Reading a minibinder's interface with a Streptomyces CBM2 protein

The starting design is a 92-residue minibinder that rests a long loop and the sides of helices 2 and 4 against its target, a CBM2 domain-containing protein from Streptomyces. All structures and outcomes here come from computation, and none from measurement.

Target sequence, possibly a single domain of the protein: MVLALAAVLPNAVPAAADTSSCTHHWSGPQVCIRLDGRNGWNAVTAIWTNPPKKAKTRAVRLFLDGRQYGSAETARRVRGTLSHTWAGFEQGTDVKVCVKFSGIKRVACDRTKYIGNRPTW

Starting binder: HFDFLDRLPRRQRRILLRLMRRAAREARRALRSGRLVDEDGLQYNGGNLDDVVDFFGDQVIEEAADQDPEFEDFDVEDIDALKDDFLEMLQA

Structure prediction before any mutation:
Amino acid sequence: MVLALAAVLPNAVPAAADTSSCTHHWSGPQVCIRLDGRNGWNAVTAIWTNPPKKAKTRAVRLFLDGRQYGSAETARRVRGTLSHTWAGFEQGTDVKVCVKFSGIKRVACDRTKYIGNRPTW
Amino acid sequence: HFDFLDRLPRRQRRILLRLMRRAAREARRALRSGRLVDEDGLQYNGGNLDDVVDFFGDQVIEEAADQDPEFEDFDVEDIDALKDDFLEMLQA
């Protein structure tokens, strides 16, 4: 059960690092989000994996904990997909990160993790 | 006078015009207040015209599909054209 609490979360595993999440692929648009990074600092990539061939660009938005981050960006064609990457920045811990393409209802989301202090060896 | 809507069958045009007029009232409220939240809780930049047009254009086509399943066949280009007409309605 996910609670909307403002407490510091002890689960400090960087599960968001080097992960991706996609909508189902049965039919219709398939949208993915990929987080590349660690400790709540990630580059965020939005991917529409199955755009029609005539689609060259598409507006895409990033949401952090449900609030739009910055302005809409332009996804561009990359090897049969449309994608855009927000360069690495700090989202923070336990932040729900979602991407949404204009005209596509499906939203792809993932969650950043906090790991606290550096691991001791 | 709307470029995309005028090319549609009369039934589809009437459905979309009704939905667009209702959405226009909500869109103008969002532009004034800066608040715009979808059914999933995502908060858009409600004071931004492009974001408002995108949001309500998508909502209009989704609600239209509830009334007539043929709207589910609209592709992204059709939806973009609808949004251009919606923008024109907002600026009238």

In the binder's loop, L42 and Y44 lie against target F63, while Q43 and N45 hydrogen bond along the target stretch from G66 to G70. Helix 2 offers D51 and D54 to target R61, and E62 to target K105. Helix 4 meets target K54, R58 and S102. Each mutant is made from the running best and compared with it, and mutations always name binder residues.

Does the E62->H/M89->E mutant show enhanced predicted affinity over the starting design?

Result: Yes, enhanced, and it becomes the running best. H62 still leans on target K105 but gives up the glutamate's salt bridge. Position 89, in helix 4, has no lasting contact with the target as either residue. The contacts do not explain the gain, and neither mutation can take the credit alone.

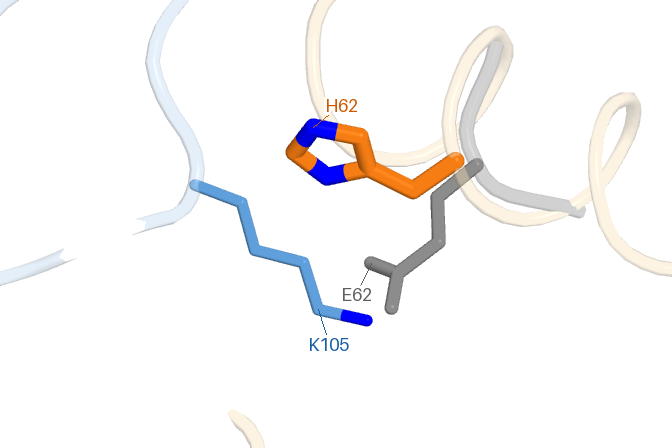
E62->H beside target K105, with the old side chain in gray, the new one in orange and the target residue in blue. In every panel, a dashed line is a polar contact in that particular model; the text follows the consensus of the predictions, so the two can differ.

Would N45->W/I79->V strengthen the binder's modelled grip?

Result: No, the predicted grip weakens. In the loop, W45 keeps the backbone hydrogen bond to target Q68 and spreads over G70 and S71, but loses asparagine's hydrogen bond to the G70 backbone. In helix 4, V79 loses a faint contact with target G103. Either mutation could be responsible.

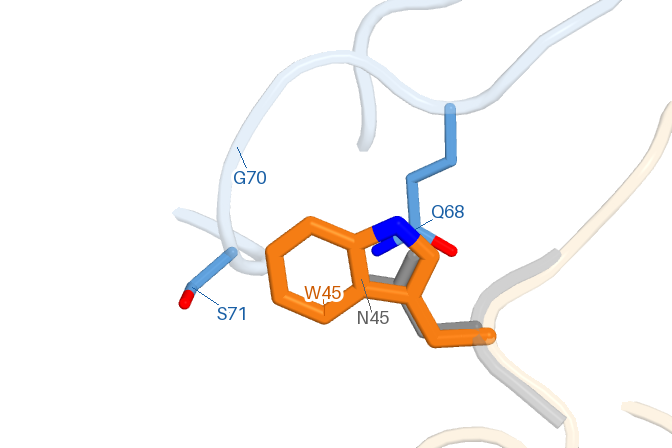
N45->W with target Q68, G70 and S71.

What is the expected effect of Y44->S on binding?

Result: Essentially none is expected. The loop tyrosine lies against target R61 and F63, whereas serine only grazes F63 and Q68. Binder Q43 gains a hydrogen bond to target R67, which may offset the loss of the ring. The running best keeps Y44.

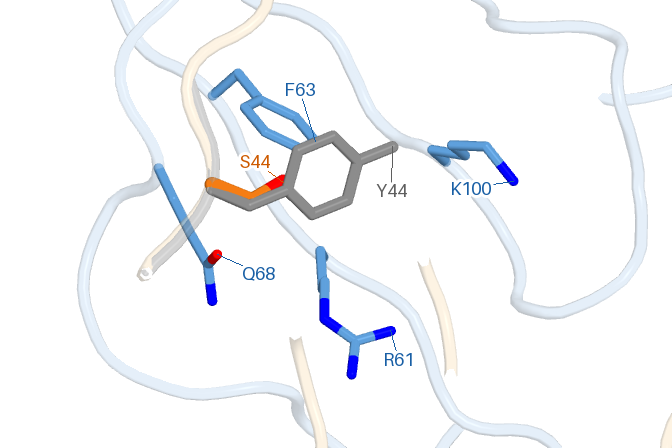
Y44->S with target R61, F63, Q68 and K100.

On a budget reserved for predicted gains in binding, does N45->H/D51->T qualify?

Result: It doesn't; predicted binding is flat. H45 reproduces asparagine's contacts with target Q68 and G70. T51 gives up a salt bridge to target R61 and a hydrogen bond to Q68, which suggests that these bonds are dispensable, at least alongside H45.

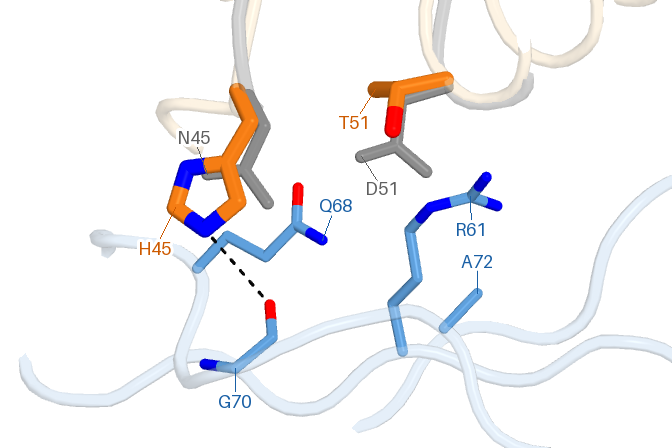
N45->H/D51->T with target R61, Q68, G70 and A72.

Is H62->Q worth making?

Result: Not for binding; no change is expected. Histidine rests on target K105, and glutamine hardly reaches it. Neither offers the lysine a negative charge, which may be why exchanging them matters so little.

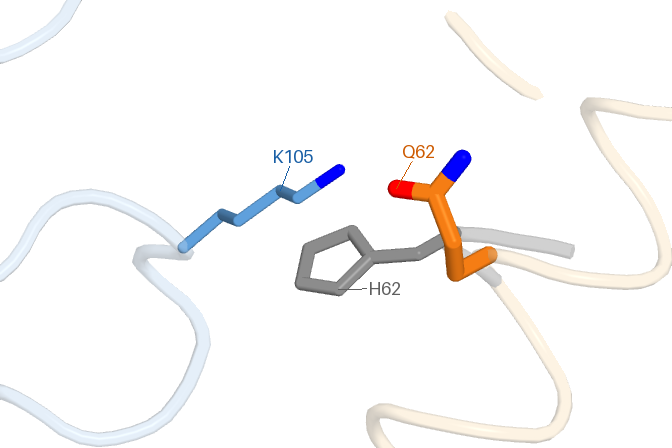
H62->Q beside target K105.

Should D54->Q be a priority when choosing which binders to make?

Result: No, predicted binding falls. In the running best, D54 lies against target R61, forms a salt bridge with it and hydrogen bonds to S102. Neutral glutamine only brushes A59 and R61, and the binder shifts. Its E39 gains a salt bridge to target K105, but its D58, H62 and K83 lose their respective contacts with target G103, K105 and S102. The aspartate probably helps hold helix 2 in place.

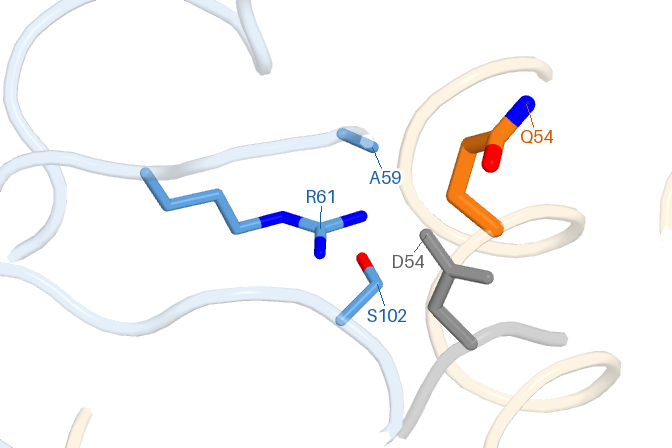
D54->Q with target A59, R61 and S102.

Does D50->A/D58->T show enhanced predicted affinity over the running best?

Result: No, diminished. Position 50 is only marginally in touch with target R61 before and after. D58, also in helix 2, has a salt bridge to target K100 and a hydrogen bond to the G103 backbone, while threonine merely rests on G103. Losing that carboxylate is the likelier cause, though the paired mutations leave this unproven.

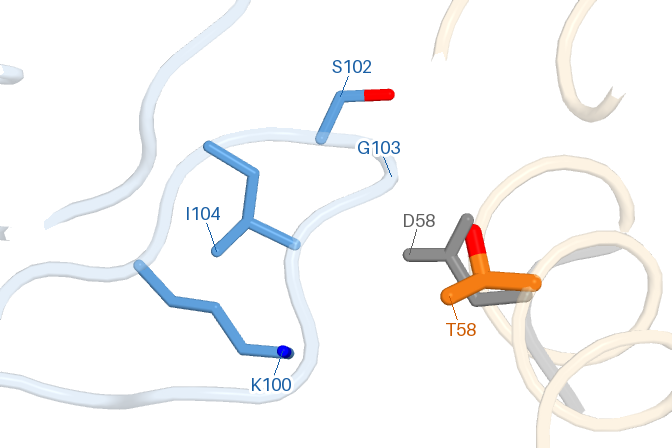
D58->T with target K100, S102, G103 and I104.

Would D54->W tighten the binder's modelled hold?

Result: No, the hold is predicted to loosen. Tryptophan settles on target A59 in place of the bonds to R61 and S102. The binder moves, bringing its D58, H62 and V76 against target S102, G103 and T57. As with glutamine, new contacts elsewhere do not seem to replace a small acid beside the arginine.

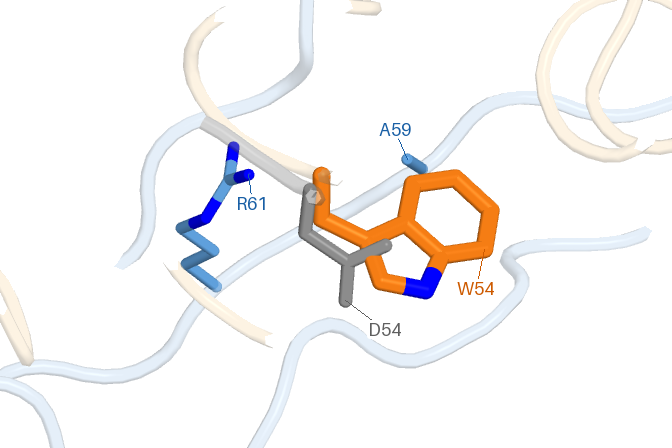
D54->W with target A59 and R61, the old binder laid onto the new pose.

In short, what should E77->Q do to binding?

Result: It is expected to have no real effect. In the running best, E77 of helix 4 touches target K54 without the salt bridge it has in the starting design. Glutamine skims K54 and R58, so there is apparently little to lose by removing this charge.

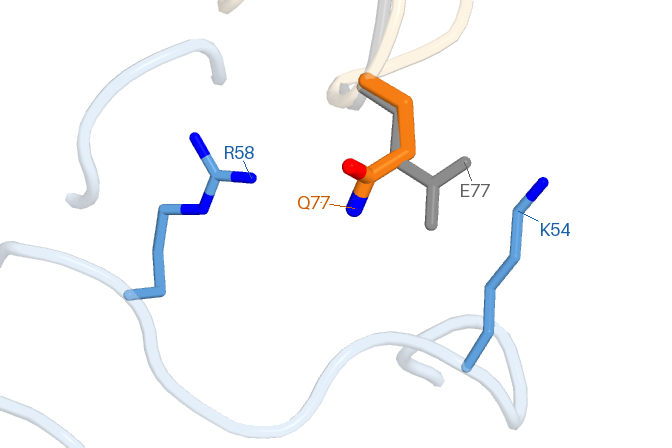
E77->Q with target K54 and R58.

If only mutants predicted to bind better are funded, does D50->Y make the cut?

Result: It doesn't; computed binding stays level. Aspartate and tyrosine both make only glancing contact with target R61. This part of helix 2 seems to be at the fringe of the interface, where a large ring finds little to rest on.

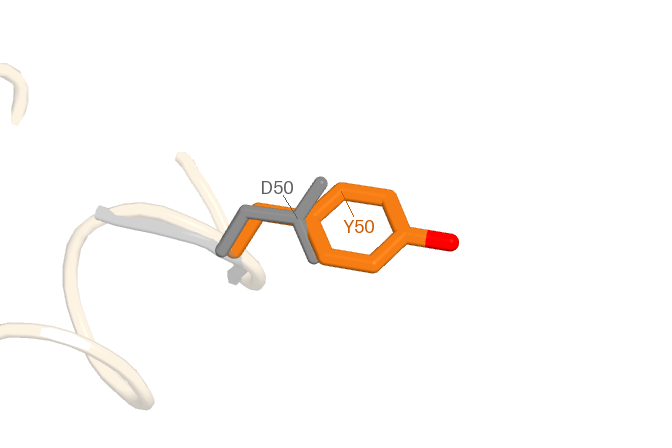
D50->Y, with no target residue close enough to be drawn.

How about V76->M/D80->G in helix 4: is it worth it?

Result: Not for binding, which is predicted to stay about the same. Methionine keeps valine's contact with target R58 and trades W48 for A55. Glycine gives up the salt bridge to R58, while binder H62 gains packing and a hydrogen bond at target G103. These changes may cancel, or each may matter little.

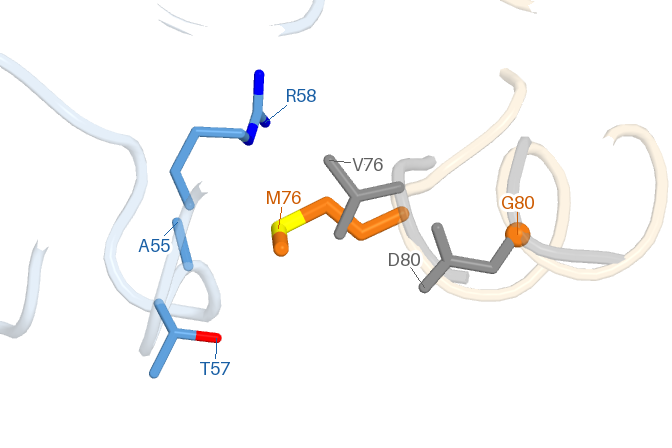
V76->M/D80->G with target A55, T57 and R58, the old binder laid onto the new pose.

Does Q43->E deserve priority?

Result: Yes, predicted binding rises, and this mutant becomes the running best. Glutamate keeps the backbone pairing with target G66 and Q68 and still lies along R67, now with a salt bridge to it. Binder L42 loses its contact with target G66. The likely lesson is that adding a complementary charge without changing shape pays off when a side chain is already beside its partner.

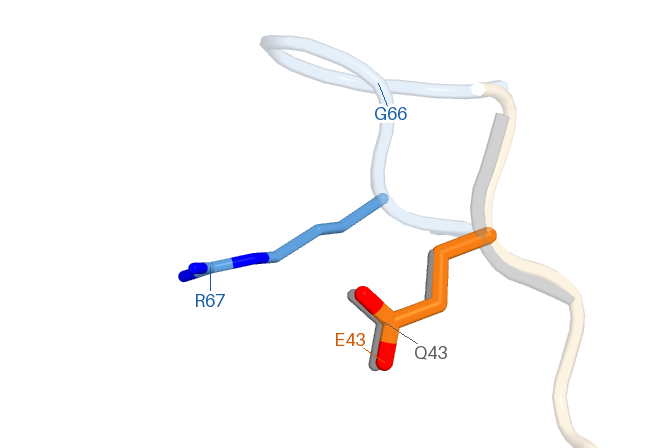
Q43->E with target G66 and R67.

Does L42->V enhance predicted affinity over the running best?

Result: No, it is greatly diminished. L42 reaches from the loop onto a hydrophobic patch formed by target F63 and V107. The mutant cannot be placed reliably on the target, so its contacts are unknown. Valine is also hydrophobic, but it is shorter and branches closer to the backbone, and it may fail to span the patch.

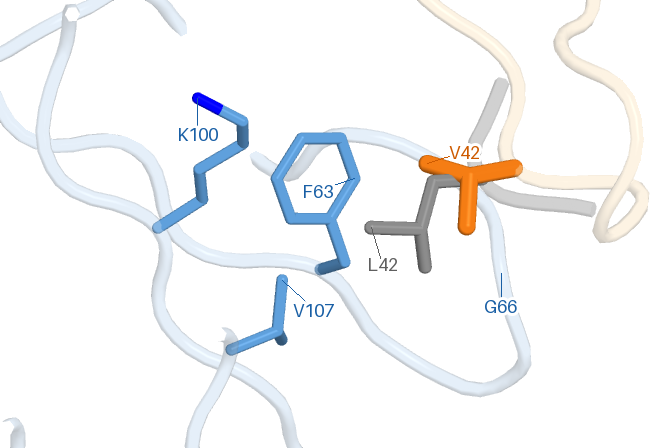
L42->V with target F63, G66, K100 and V107.

Would E43->F/H62->D give a firmer modelled grip?

Result: No, the predicted grip is far weaker. F43 preserves the backbone pairing and the contact with target R67, but cannot form the salt bridge. D62 loses touch with target K105 and finds no steady partner. Both the loop and helix 2 give something up, and the cost cannot be divided between them.

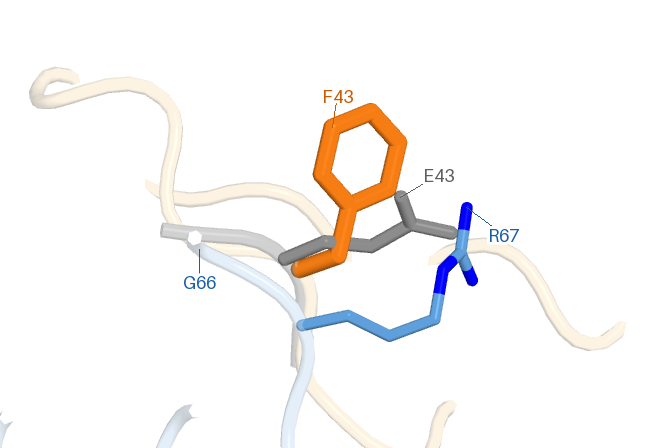
E43->F with target G66 and R67.

What effect on binding is expected from D51->P?

Result: It is expected to diminish binding sharply. D51 bonds to target R61 and Q68, and no dependable bound arrangement emerges for the mutant. Since the earlier T51 mutant loses those bonds without harm, the backbone is the likelier problem. Proline lacks an amide hydrogen and may distort helix 2.

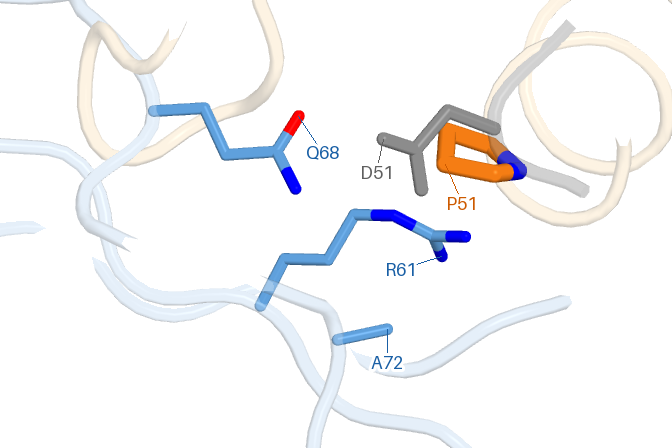
D51->P with target R61, Q68 and A72, the mutant laid onto the earlier design's pose.

Does L42->S qualify for a budget limited to predicted improvements?

Result: It doesn't; predicted binding drops steeply. Serine still touches target F63 but not V107, and the binder shifts. Its D58 gains contact with target S102, while its N45, V76 and E77 no longer nestle against target Q68, W48 and K54. Together with valine, this suggests that position 42 needs enough hydrophobic bulk to cover the patch.

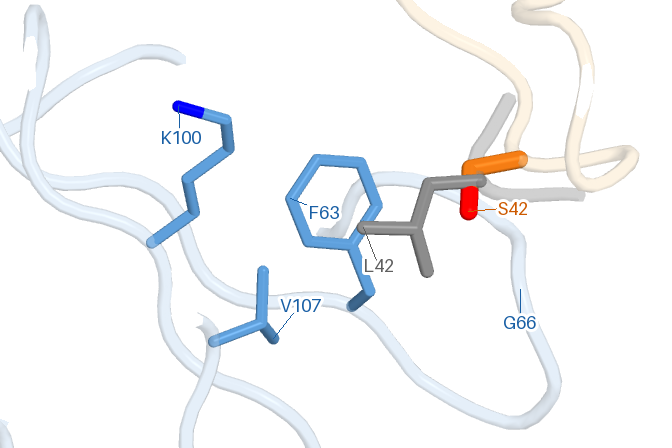
L42->S with target F63, G66, K100 and V107.

Is K83->N worth a try?

Result: Probably not; binding is predicted to fall a long way. K83 in helix 4 hydrogen bonds to target S102, whereas the shorter, neutral asparagine makes no lasting contact. Binder L42 regains its contact with target G66. Lysine's reach or charge may matter, but the lost bond hardly explains so large a fall.

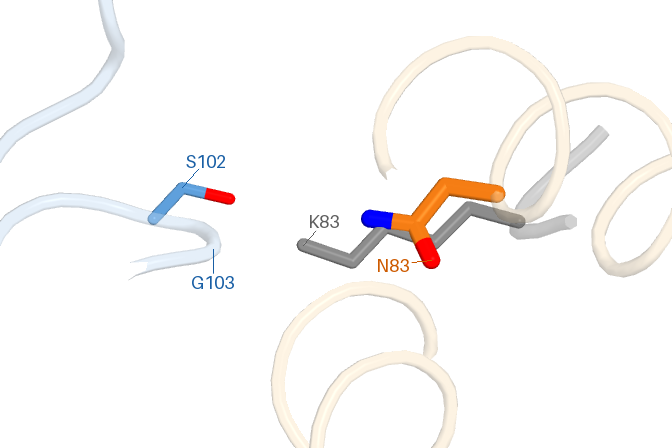
K83->N with target S102 and G103.

Should H62->E move up the list of binders to make?

Result: Yes, predicted binding rises, and it becomes the running best. Where histidine only rests on target K105, glutamate forms a salt bridge with K100, lies along G103, I104 and K105, and hydrogen bonds to the K105 backbone. The binder shifts so that its D58 engages target R61 and S102. Its D51 releases target R61 and Q68, and its D54 keeps the salt bridge to R61 but no longer presses against it. This restores the starting residue with different contacts, so the value of a side chain appears to depend on the design around it.

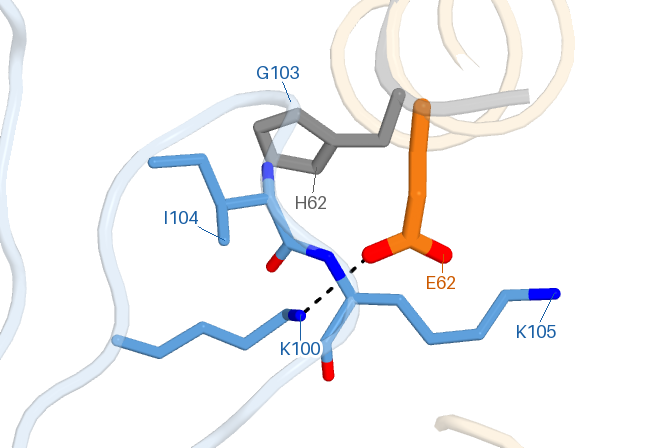
H62->E with target K100, G103, I104 and K105, the old binder laid onto the new pose.

Does L42->G/D73->V show higher predicted affinity than the running best?

Result: No, far lower. Glycine removes the side chain that covers target F63 and V107, and valine replaces a helix 3 aspartate lying against target P52 and K54. The mutant has no trustworthy placement from which to read contacts. The other mutations at 42 make glycine a suspect, but V73 is never tested alone.

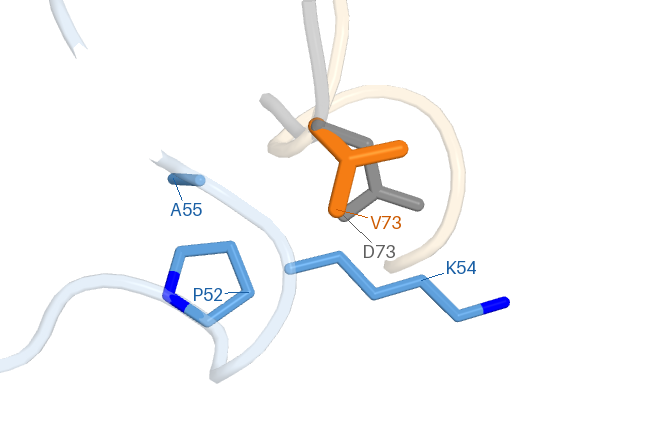
D73->V with target P52, K54 and A55.

The best design overall is the H62->E mutant, which differs from the start only by Q43->E/M89->E. Its interface is modelled with confidence, and it is predicted to bind far better than the starting design.

Final binder: HFDFLDRLPRRQRRILLRLMRRAAREARRALRSGRLVDEDGLEYNGGNLDDVVDFFGDQVIEEAADQDPEFEDFDVEDIDALKDDFLEELQA

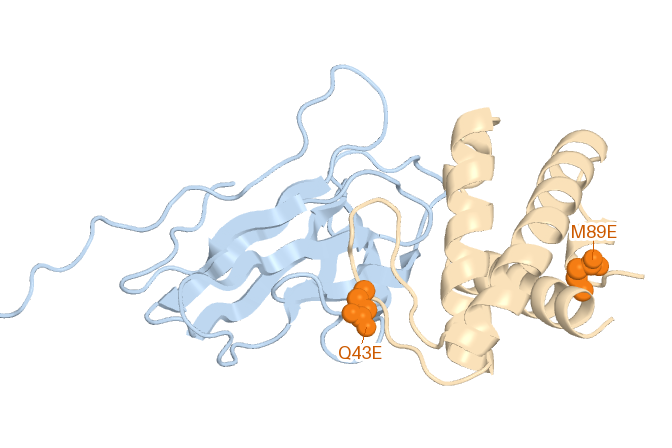
The whole final complex, with the target in pale blue, the binder in pale orange and the side chains that differ from the start as orange spheres.

Against this target, the predictions favor a hydrophobic anchor supported by well-placed acids. In the binder's loop, that means leucine at 42 on target F63 and V107, and glutamate at 43 beside target R67, with its backbone paired to G66 and Q68. Asparagine or histidine at 45 preserves the hydrogen bond to target G70. On helix 2, they favor aspartates at 54 and probably 58, both facing target R61 in the final design, and glutamate at 62 reaching target K100 once E43 and E89 are present. They also favor keeping K83, although it ends up near the like charge of target R61 and its role is unclear, as is that of E89.

Binder positions 44, 50 and 77 tolerate the single mutations tried, and 76 and 80 tolerate a joint change. The predictions argue against shrinking L42, replacing D54 with a neutral or bulky residue, and putting proline at 51 in helix 2. None of the mutants that add a large aromatic ring comes out ahead, so matching the target's arginines and lysines with acids that can reach them looks the more promising course.